Designing a binder against aminoglycoside 6'-acetyltransferase

The target is a bacterial aminoglycoside 6'-acetyltransferase, an enzyme that inactivates aminoglycoside antibiotics by acetylating them. The binder is a 72-residue miniprotein. We change it a few residues at a time, each time starting from the best design so far. Every structure and every verdict on binding here is computed from a modeled interface, not measured in a lab.

Target sequence: MHIITLETSDHEARTAAALLLVEGFRDFAPQTWPDLQSAQSEVEEALDPAKICRVAYDEAGQLVGWIGALELYPGHVWELHPLVVRRSHQRQGVGRALVHDLERQVVARGGSTIFLGTDDEAGLTSLAGVDLYPDVSGYIAAIRNVRDHPYAFYQRCGFVIVGLVPDANGFGKPDILMAKRVA

Starting design: SKERTFLVEENDDFILQLVIFEDIDGHDMAAILSYDKKTGLREFVIVKKLTEDMELTFNFRGKKYTVDVKAN

The predicted pose of the binder on its target:
């Protein structure tokens, strides 16, 4: 596996990165990819010269994941967005390798913190469907990963929960805010 | 802007399709897309820029495929 910067001249890689955003289990017609245009726009935004965009290739030369990041707080903090791993290659260290590569990229640019939000729209944590006010910190302390929510993966990568945004996507659908010191 | 879809193989387990479409910059792309009929999983197998007639060779579920792709 090797990780490199996604270049604007690499149209095949840009398209593969967009296709990874729309892969998965869907309840729509098997022959269509209804979100592809939106996914292509997201990849285009990630190619901003001020941002980081890294792609992972397997030994067969297939693009199997990618990670993006953008500056916050005049470059002291970088927001991780997105992290995408091909479902057939999940649980094989690709996501961890992409996160570790991003840490090196952030440190090289003078950043000291990686920040992310990972929301719970699908009811995967103990926070789902709950009125979190007023004791938000108590709910953070008691959080449980009920159905394999990504926050646990980020904890294994050394991230800590630093906050919540209650009801970020409607009642009972919070955003979980996480950060990691990298320098 | 006009997507074209061609069947490569369909059986009880999966659908494998060739899809020709434009990327955001107007370049023609050829992709092999798979759909697993048992799990509902969609994945791309390969994507290549389409500038002239070409032959796509790839492996899918232990079988080697060769698919002719027309640029026009």
């Amino acid at each position: 596996m090797h990780i490199i910067t996604l270049e604007t001249s690499d149209h095949e890689a840009r398209t593969a990165a967009a296709l990874l955003l729309v892969e998965g289990f869907r309840d729509f017609a098997p022959q269509t990819w209804p979100d592809l245009q939106s996914a292509q726009s997201e990849v285009e935004e990630a190619l901003d010269p001020a941002k980081i965009c890294r792609v992972a290739y397997d030994e067969a030369g297939q693009l199997v994941g990618w990670i993006g990041a953008l500056e916050l707080y005049p470059g002291h903090v970088w927001e991780l967005h997105p992290l995408v791993v091909r479902r057939s290659h999940q649980r094989q260290g690709v996501g961890r390798a992409l996160v570790h590569d991003l840490e090196r990229q952030v440190v090289a640019r003078g950043g000291s913190t990686i920040f992310l939000g990972t929301d719970d729209e699908a009811g995967l944590t103990s926070l789902a469907g709950v009125d979190l006010y007023p004791d938000v910190s108590g709910y953070i302390a008691a959080i449980r990963n009920v159905r394999d929510h990504p926050y646990a993966f980020y904890q294994r990568c050394g991230f800590v929960i630093v906050g919540l945004v209650p009801d970020a996507n409607g009642f009972g659908k919070p955003d979980i805010l996480m950060a990691k010191r990298v320098a | 802007s006009k997507e074209r879809t061609f069947l490569v193989e369909e059986n009880d387990d999966f659908i494998l399709q060739l899809v020709i479409f434009e990327d955001i910059d107007g370049h023609d792309m050829a992709a092999i897309l798979s759909y697993d009929k048992k799990t509902g999983l969609r994945e791309f197998v390969i994507v290549k820029k389409l500038t002239e007639d070409m032959e796509l060779t790839f492996n899918f579920r232990g079988k080697k495929y060769t698919v002719d792709v027309k640029a026009n």

In the starting model, strands 2, 3 and 4 of the binder lie against two target helices and the loop that runs from Phe25 to Pro34. The binder's Phe44 sits among the target's Ala16, Leu19, Leu20, Glu23 and Arg86. Its Phe21 rests on the target's Thr15 and Leu36, its Leu33 on Trp33, and its Ile15 and Tyr35 on Pro30. Charges frame the patch: the binder's Asp25 pairs with the target's Arg14, and its Lys48 with the target's Glu12.

What is the expected effect on binding of changing lysine 48 to aspartate, on strand 4? It is expected to diminish binding. Lys48 forms a salt bridge with the target's Glu12, and Asp48 makes no steady contact at all. The likely reason is charge: an acid has nothing to offer another acid. The starting design stays the best so far.

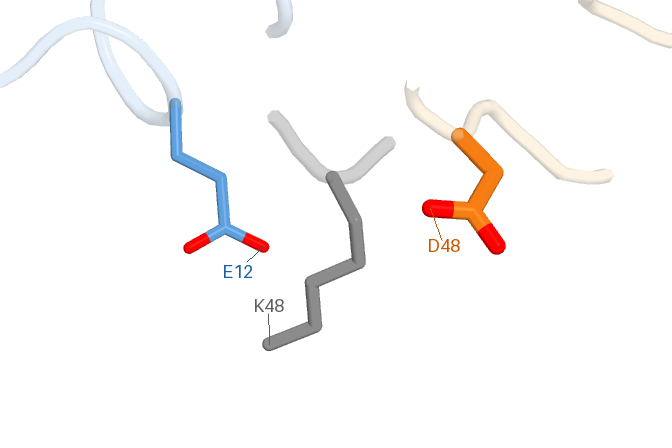
Lysine 48 to aspartate beside the target's Glu12, with the old side chain in gray, the new one in orange and the target residue in blue. These views use one predicted model apiece and draw its polar contacts as dashes; the discussion ignores those that don't recur across predictions.

Is lysine 49 to glutamate, one position along, worth synthesizing if the goal is tighter binding? Yes, it is predicted to bind better, and it becomes the best design so far. The contacts don't explain why. Residue 49 touches the target's Glu12 and holds it with a backbone hydrogen bond both before and after, and a glutamate there might have been expected to repel. The only gain is nearby, where the binder's Met29 now also reaches the target's Thr15.

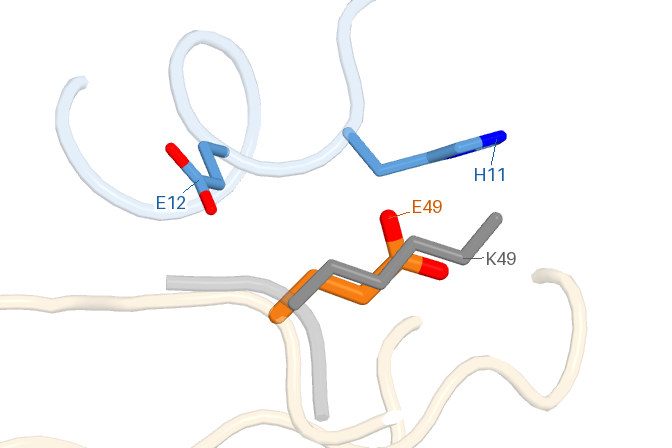
Lysine 49 to glutamate, with the target's His11 and Glu12.

True or false: changing aspartate 25 to methionine, phenylalanine 44 to leucine, valine 47 to alanine and glutamate 49 to leucine makes a weaker binder? True, and by a large margin, according to the prediction. The four mutations remove the Asp25 salt bridge with the target's Arg14 and trim two hydrophobic side chains that rest on its Ala16 and Leu19. The model can't place any of the new residues reliably, so the blame can't be divided among them. The best design so far is unchanged.

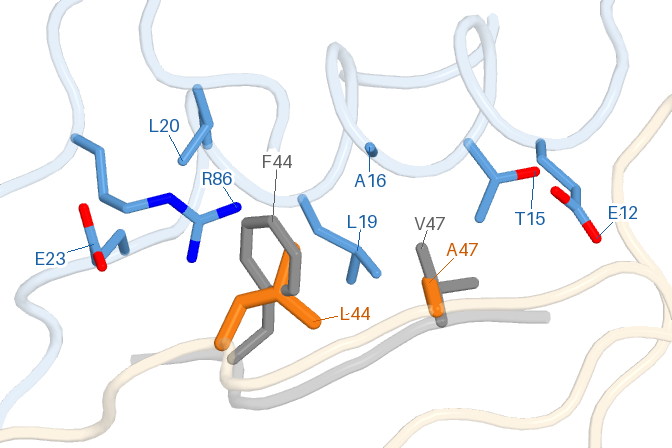
Phenylalanine 44 to leucine and valine 47 to alanine, with the target's Glu12, Thr15, Ala16, Leu19, Leu20, Glu23 and Arg86.

What should we expect from three conservative swaps on strand 4: leucine 41 to isoleucine, arginine 42 to lysine and valine 45 to isoleucine? Weaker binding, the model predicts, so the design is set aside. Ile41 loses the target's Phe25 but keeps Gly24 and Arg87. Lys42 still lies on Trp33 and gains hydrogen bonds to the backbone of Ala29 and Thr32. Elsewhere, Phe44 loses its contact with Glu23. The lost contacts may outweigh the new ones, but nothing here isolates one mutation.

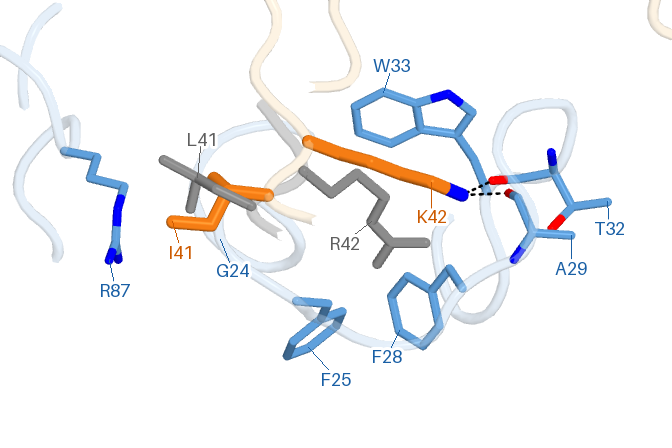
Arginine 42 to lysine and leucine 41 to isoleucine, with the target's Gly24, Phe25, Phe28, Ala29, Thr32, Trp33 and Arg87.

Would you synthesize a design with phenylalanine 21 to glutamine, leucine 41 to glutamate and phenylalanine 44 to leucine? Probably not; it is predicted to bind far worse, and it isn't kept. Gln21 loses the target's Thr15, and Leu44 loses Leu20 and Glu23. Glu41 does form salt bridges with the target's Arg26 and Arg87, but it gives up Gly24 and Phe25. One reading is that new charge pairs don't repay the lost hydrophobic contact, though the three mutations can't be separated.

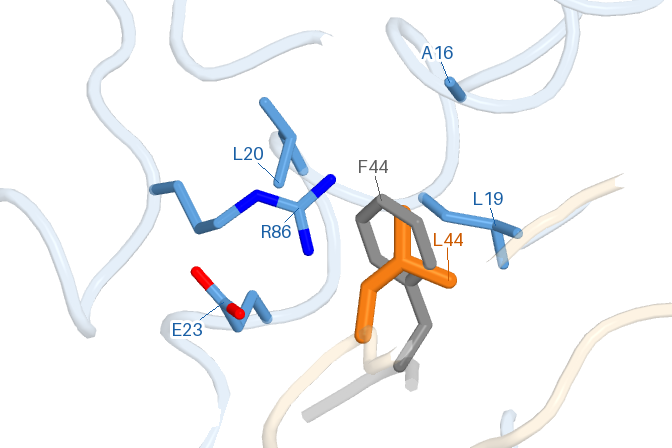
Phenylalanine 44 to leucine, with the target's Ala16, Leu19, Leu20, Glu23 and Arg86.

True or false: phenylalanine 44 to serine, made alone, weakens the binder? True, the model predicts, and the best design so far stands. Of the large group of target residues around Phe44, Ser44 touches only Leu19, plus a backbone hydrogen bond to Arg86. Serine is probably too small to fill the space the ring occupied.

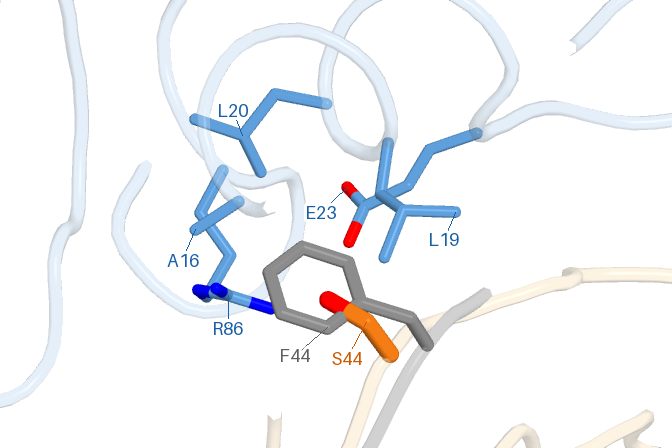
Phenylalanine 44 to serine, with the target's Ala16, Leu19, Leu20, Glu23 and Arg86.

What is the expected effect of combining histidine 27 to asparagine, alanine 31 to valine, arginine 42 to lysine and glutamate 49 to glutamine? Binding is expected to improve, and all four mutations are carried forward. On strand 3, Asn27 adds a hydrogen bond to the target's His11, and Val31 now rests on Leu19. Lys42 still sits against Arg26 and Trp33, while Gln49 keeps the same contacts with Glu12. The larger Val31 side chain may help, but the credit belongs to the group. Lys42 was also in a weaker combination earlier, so its effect seems to depend on its company.

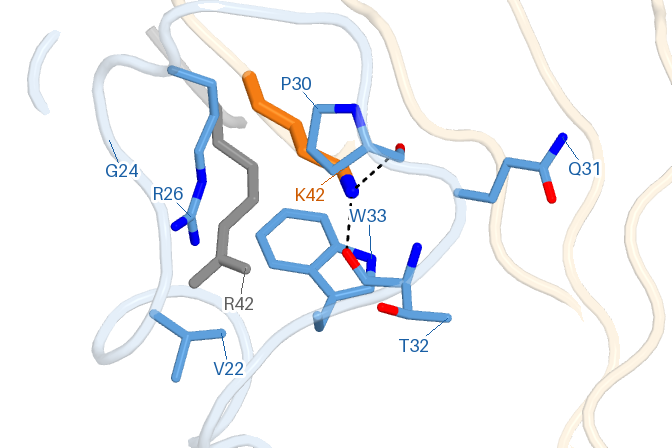
Arginine 42 to lysine, with the target's Val22, Gly24, Arg26, Pro30, Gln31, Thr32 and Trp33.

Are phenylalanine 44 to tyrosine and glutamine 49 to phenylalanine worth making together? Probably not, as the pair is predicted to bind worse and is dropped. Tyr44 gains a hydrogen bond to the backbone of the target's Leu63 but loses its contacts with Glu23. Phe49 touches Glu12 just as Gln49 did. Farther off, the binder's Tyr35 loses the target's Ala29 and Pro30, which may be part of the cost.

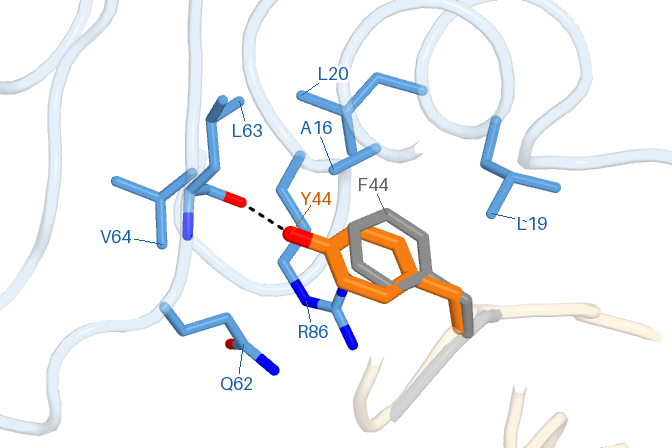
Phenylalanine 44 to tyrosine, with the target's Ala16, Leu19, Leu20, Gln62, Leu63, Val64 and Arg86.

True or false: glutamine 17 to serine, on strand 2, together with phenylalanine 44 to serine makes a weaker binder? False; this design is predicted to be stronger, and both mutations are kept. Ser17 forms a hydrogen bond with the target's Gln31. Ser44 again touches Leu19, but this time it also has hydrogen bonds to Glu23. The same serine 44 looked unfavorable alone in an earlier background, so the surroundings matter. Whether Ser17 or the earlier mutations make the difference isn't resolved.

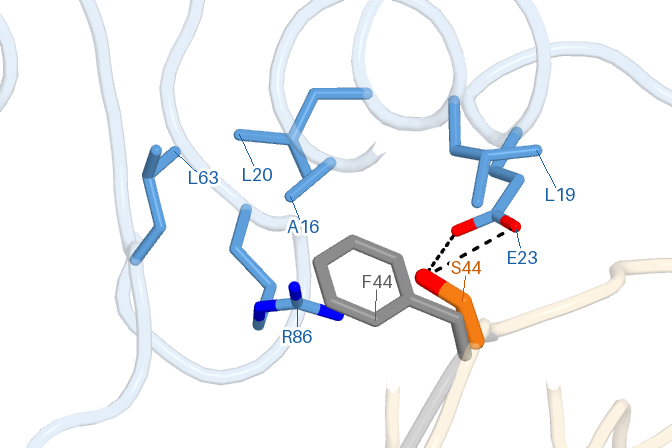
Phenylalanine 44 to serine, with the target's Ala16, Leu19, Leu20, Glu23, Leu63 and Arg86.

What happens to predicted binding with glutamate 3 to leucine, on strand 1, and glutamate 43 to glycine, on strand 4? It is expected to drop sharply, so neither is kept. Glu3 has a hydrogen bond with the target's Thr32, and Glu43 has a salt bridge with Arg86 and a hydrogen bond with Ser88. All three disappear, since neither leucine nor glycine has a polar side chain to replace them. Contacts from Thr5 and Ile15 to the target's Gln31 go too.

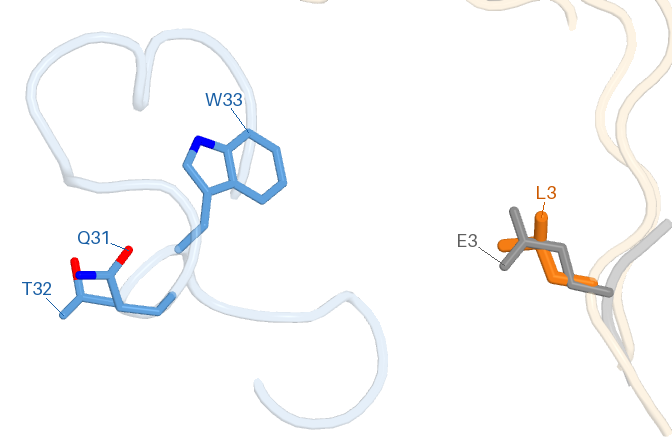
Glutamate 3 to leucine, with the target's Gln31, Thr32 and Trp33.

Is a design with valine 19 to alanine, phenylalanine 21 to tyrosine, leucine 33 to methionine and glutamate 43 to valine worth making? Not on this prediction, which is far worse; the best design so far remains. Ala19 and Met33 have no steady contact with the target, and Tyr21 keeps only Leu36. The target's Trp33 loses all three of its partners among these residues. Val43 can't carry the charge that paired with Arg86. The loss is shared among four mutations.

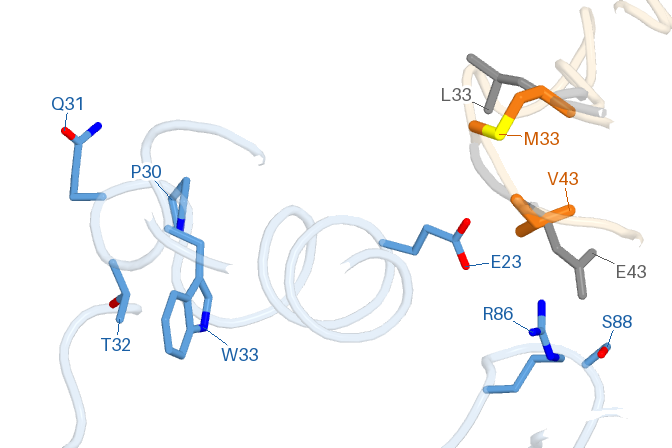
Leucine 33 to methionine and glutamate 43 to valine, with the target's Glu23, Pro30, Gln31, Thr32, Trp33, Arg86 and Ser88.

True or false: isoleucine 24 to phenylalanine, in a loop, makes the binder weaker? False; its predicted binding hardly shifts, and the mutation isn't carried forward. Both side chains rest on the target's Glu44 and nothing else, so the added ring seems to find no new partner.

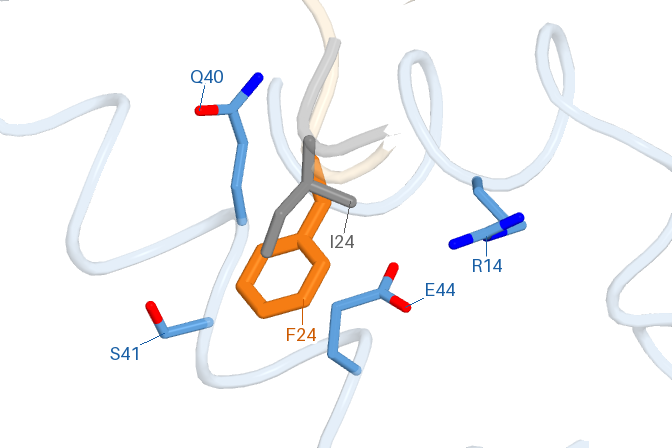
Isoleucine 24 to phenylalanine, with the target's Arg14, Gln40, Ser41 and Glu44.

What is the expected effect of leucine 41 to tyrosine, phenylalanine 60 to histidine and threonine 66 to isoleucine? Binding is expected to improve, and all three become part of the best design so far. Tyr41 keeps the target's Phe25 and Arg87 and adds Arg26, a plausible benefit of a larger aromatic side chain. Residues 60 and 66 don't touch the target before or after, so the contacts can't say whether they contribute.

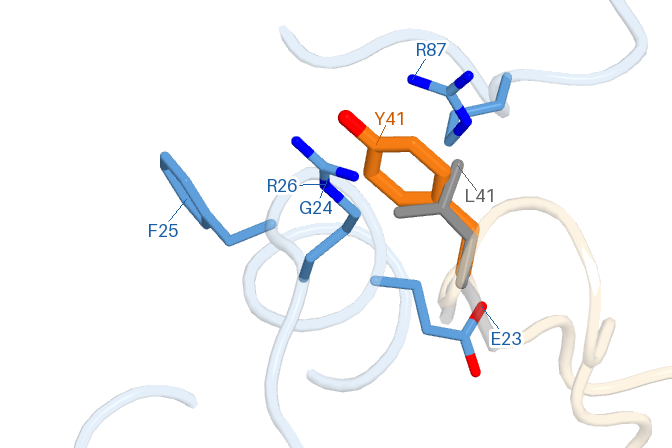
Leucine 41 to tyrosine, with the target's Glu23, Gly24, Phe25, Arg26 and Arg87.

Should phenylalanine 21 to histidine, leucine 33 to tryptophan and glutamate 43 to proline go to synthesis? Probably not; the trio is predicted to bind far worse and is discarded. His21 loses the target's Thr15 and Trp33. Trp33 of the binder still meets Trp33 of the target but gives up Gln31 and Thr32. Pro43 has no charge to pair with Arg86, which probably hurts, though the mutations aren't separated.

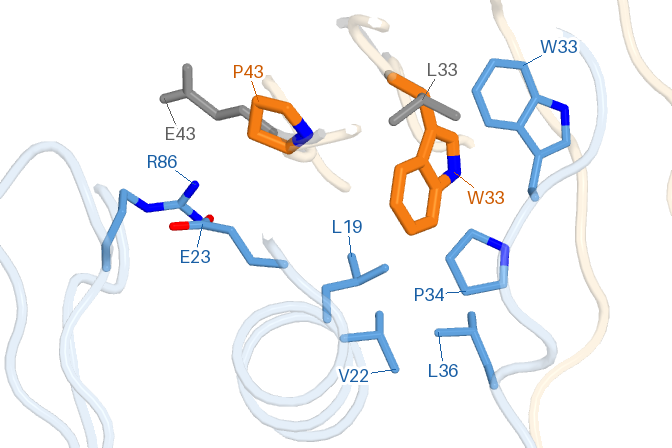
Leucine 33 to tryptophan and glutamate 43 to proline, with the target's Leu19, Val22, Glu23, Trp33, Pro34, Leu36 and Arg86.

True or false: tyrosine 41 to arginine, lysine 42 to isoleucine and lysine 70 to aspartate weaken the binder? True, and the predicted loss is large, so the best design so far stays. Arg41 brings a positive charge close to the target's Arg26 and Arg87. Ile42 can't keep the salt bridge Lys42 makes with Asp27, or its hydrogen bonds to the backbone of Ala29 and Thr32. Both changes put the wrong charge or none where charge matters, a likely reason. Residue 70 touches nothing either way.

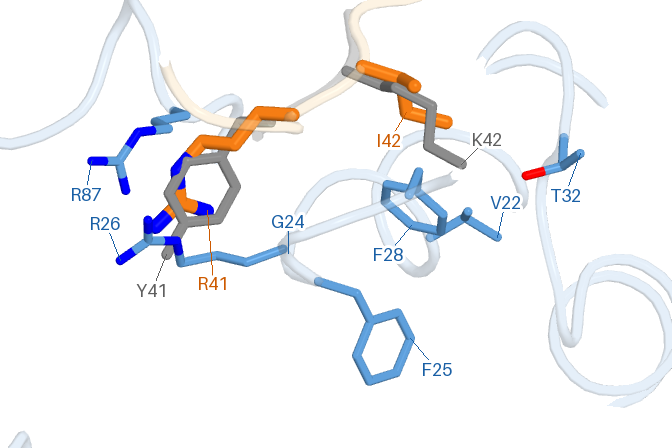
Lysine 42 to isoleucine and tyrosine 41 to arginine, with the target's Val22, Gly24, Phe25, Arg26, Phe28, Thr32 and Arg87.

The overall best is therefore the design that brought in Tyr41, His60 and Ile66, on top of Ser17, Asn27, Val31, Lys42, Ser44 and Gln49. It is predicted to bind far better than the starting design.

Final design: SKERTFLVEENDDFILSLVIFEDIDGNDMAVILSYDKKTGYKESVIVKQLTEDMELTFNHRGKKYIVDVKAN

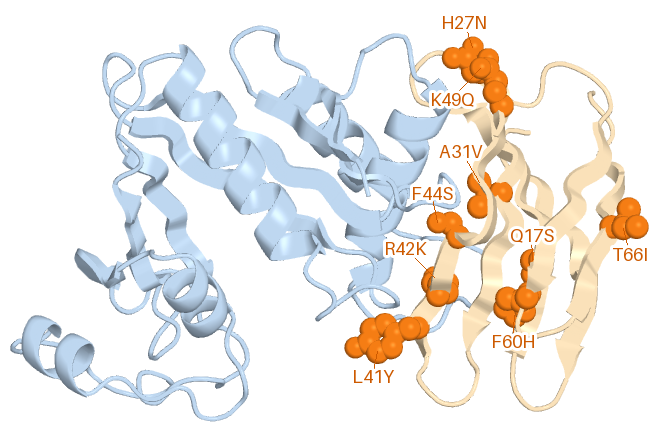
The whole final complex, with the target in pale blue, the binder in pale orange and the side chains that differ from the start as orange spheres.

So what does this target want from a binder? The predictions favor a hydrophobic core around the target's Trp33, built from Val19, Phe21, Val31 and Leu33. Glutamine, tyrosine and histidine at 21 all lose Thr15, and all appear in much weaker combinations, as do methionine and tryptophan at 33.

Around that core, charge should be matched. Glu43 suits the target's Arg86, and glycine, valine and proline there all come with large predicted losses. Asp25 suits Arg14, and Lys42 suits Asp27. At 48, lysine is favored over aspartate in a direct test. At 41, tyrosine does best; isoleucine, glutamate and arginine all sit in weaker designs, and arginine adds repulsion. Most of these mutations came in groups, so each is a lean rather than a proof.

Small polar contacts matter too: Glu3 to Thr32, Ser17 to Gln31 and Asn27 to His11. Position 44 depends on context, since serine is unfavorable alone early on but part of a better design later. Position 49 improves from lysine to glutamate for no visible reason, and glutamine serves well in the final design. Position 24 tolerates either isoleucine or phenylalanine. The main things to avoid are trimming the core, removing a paired charge, and placing like charges together.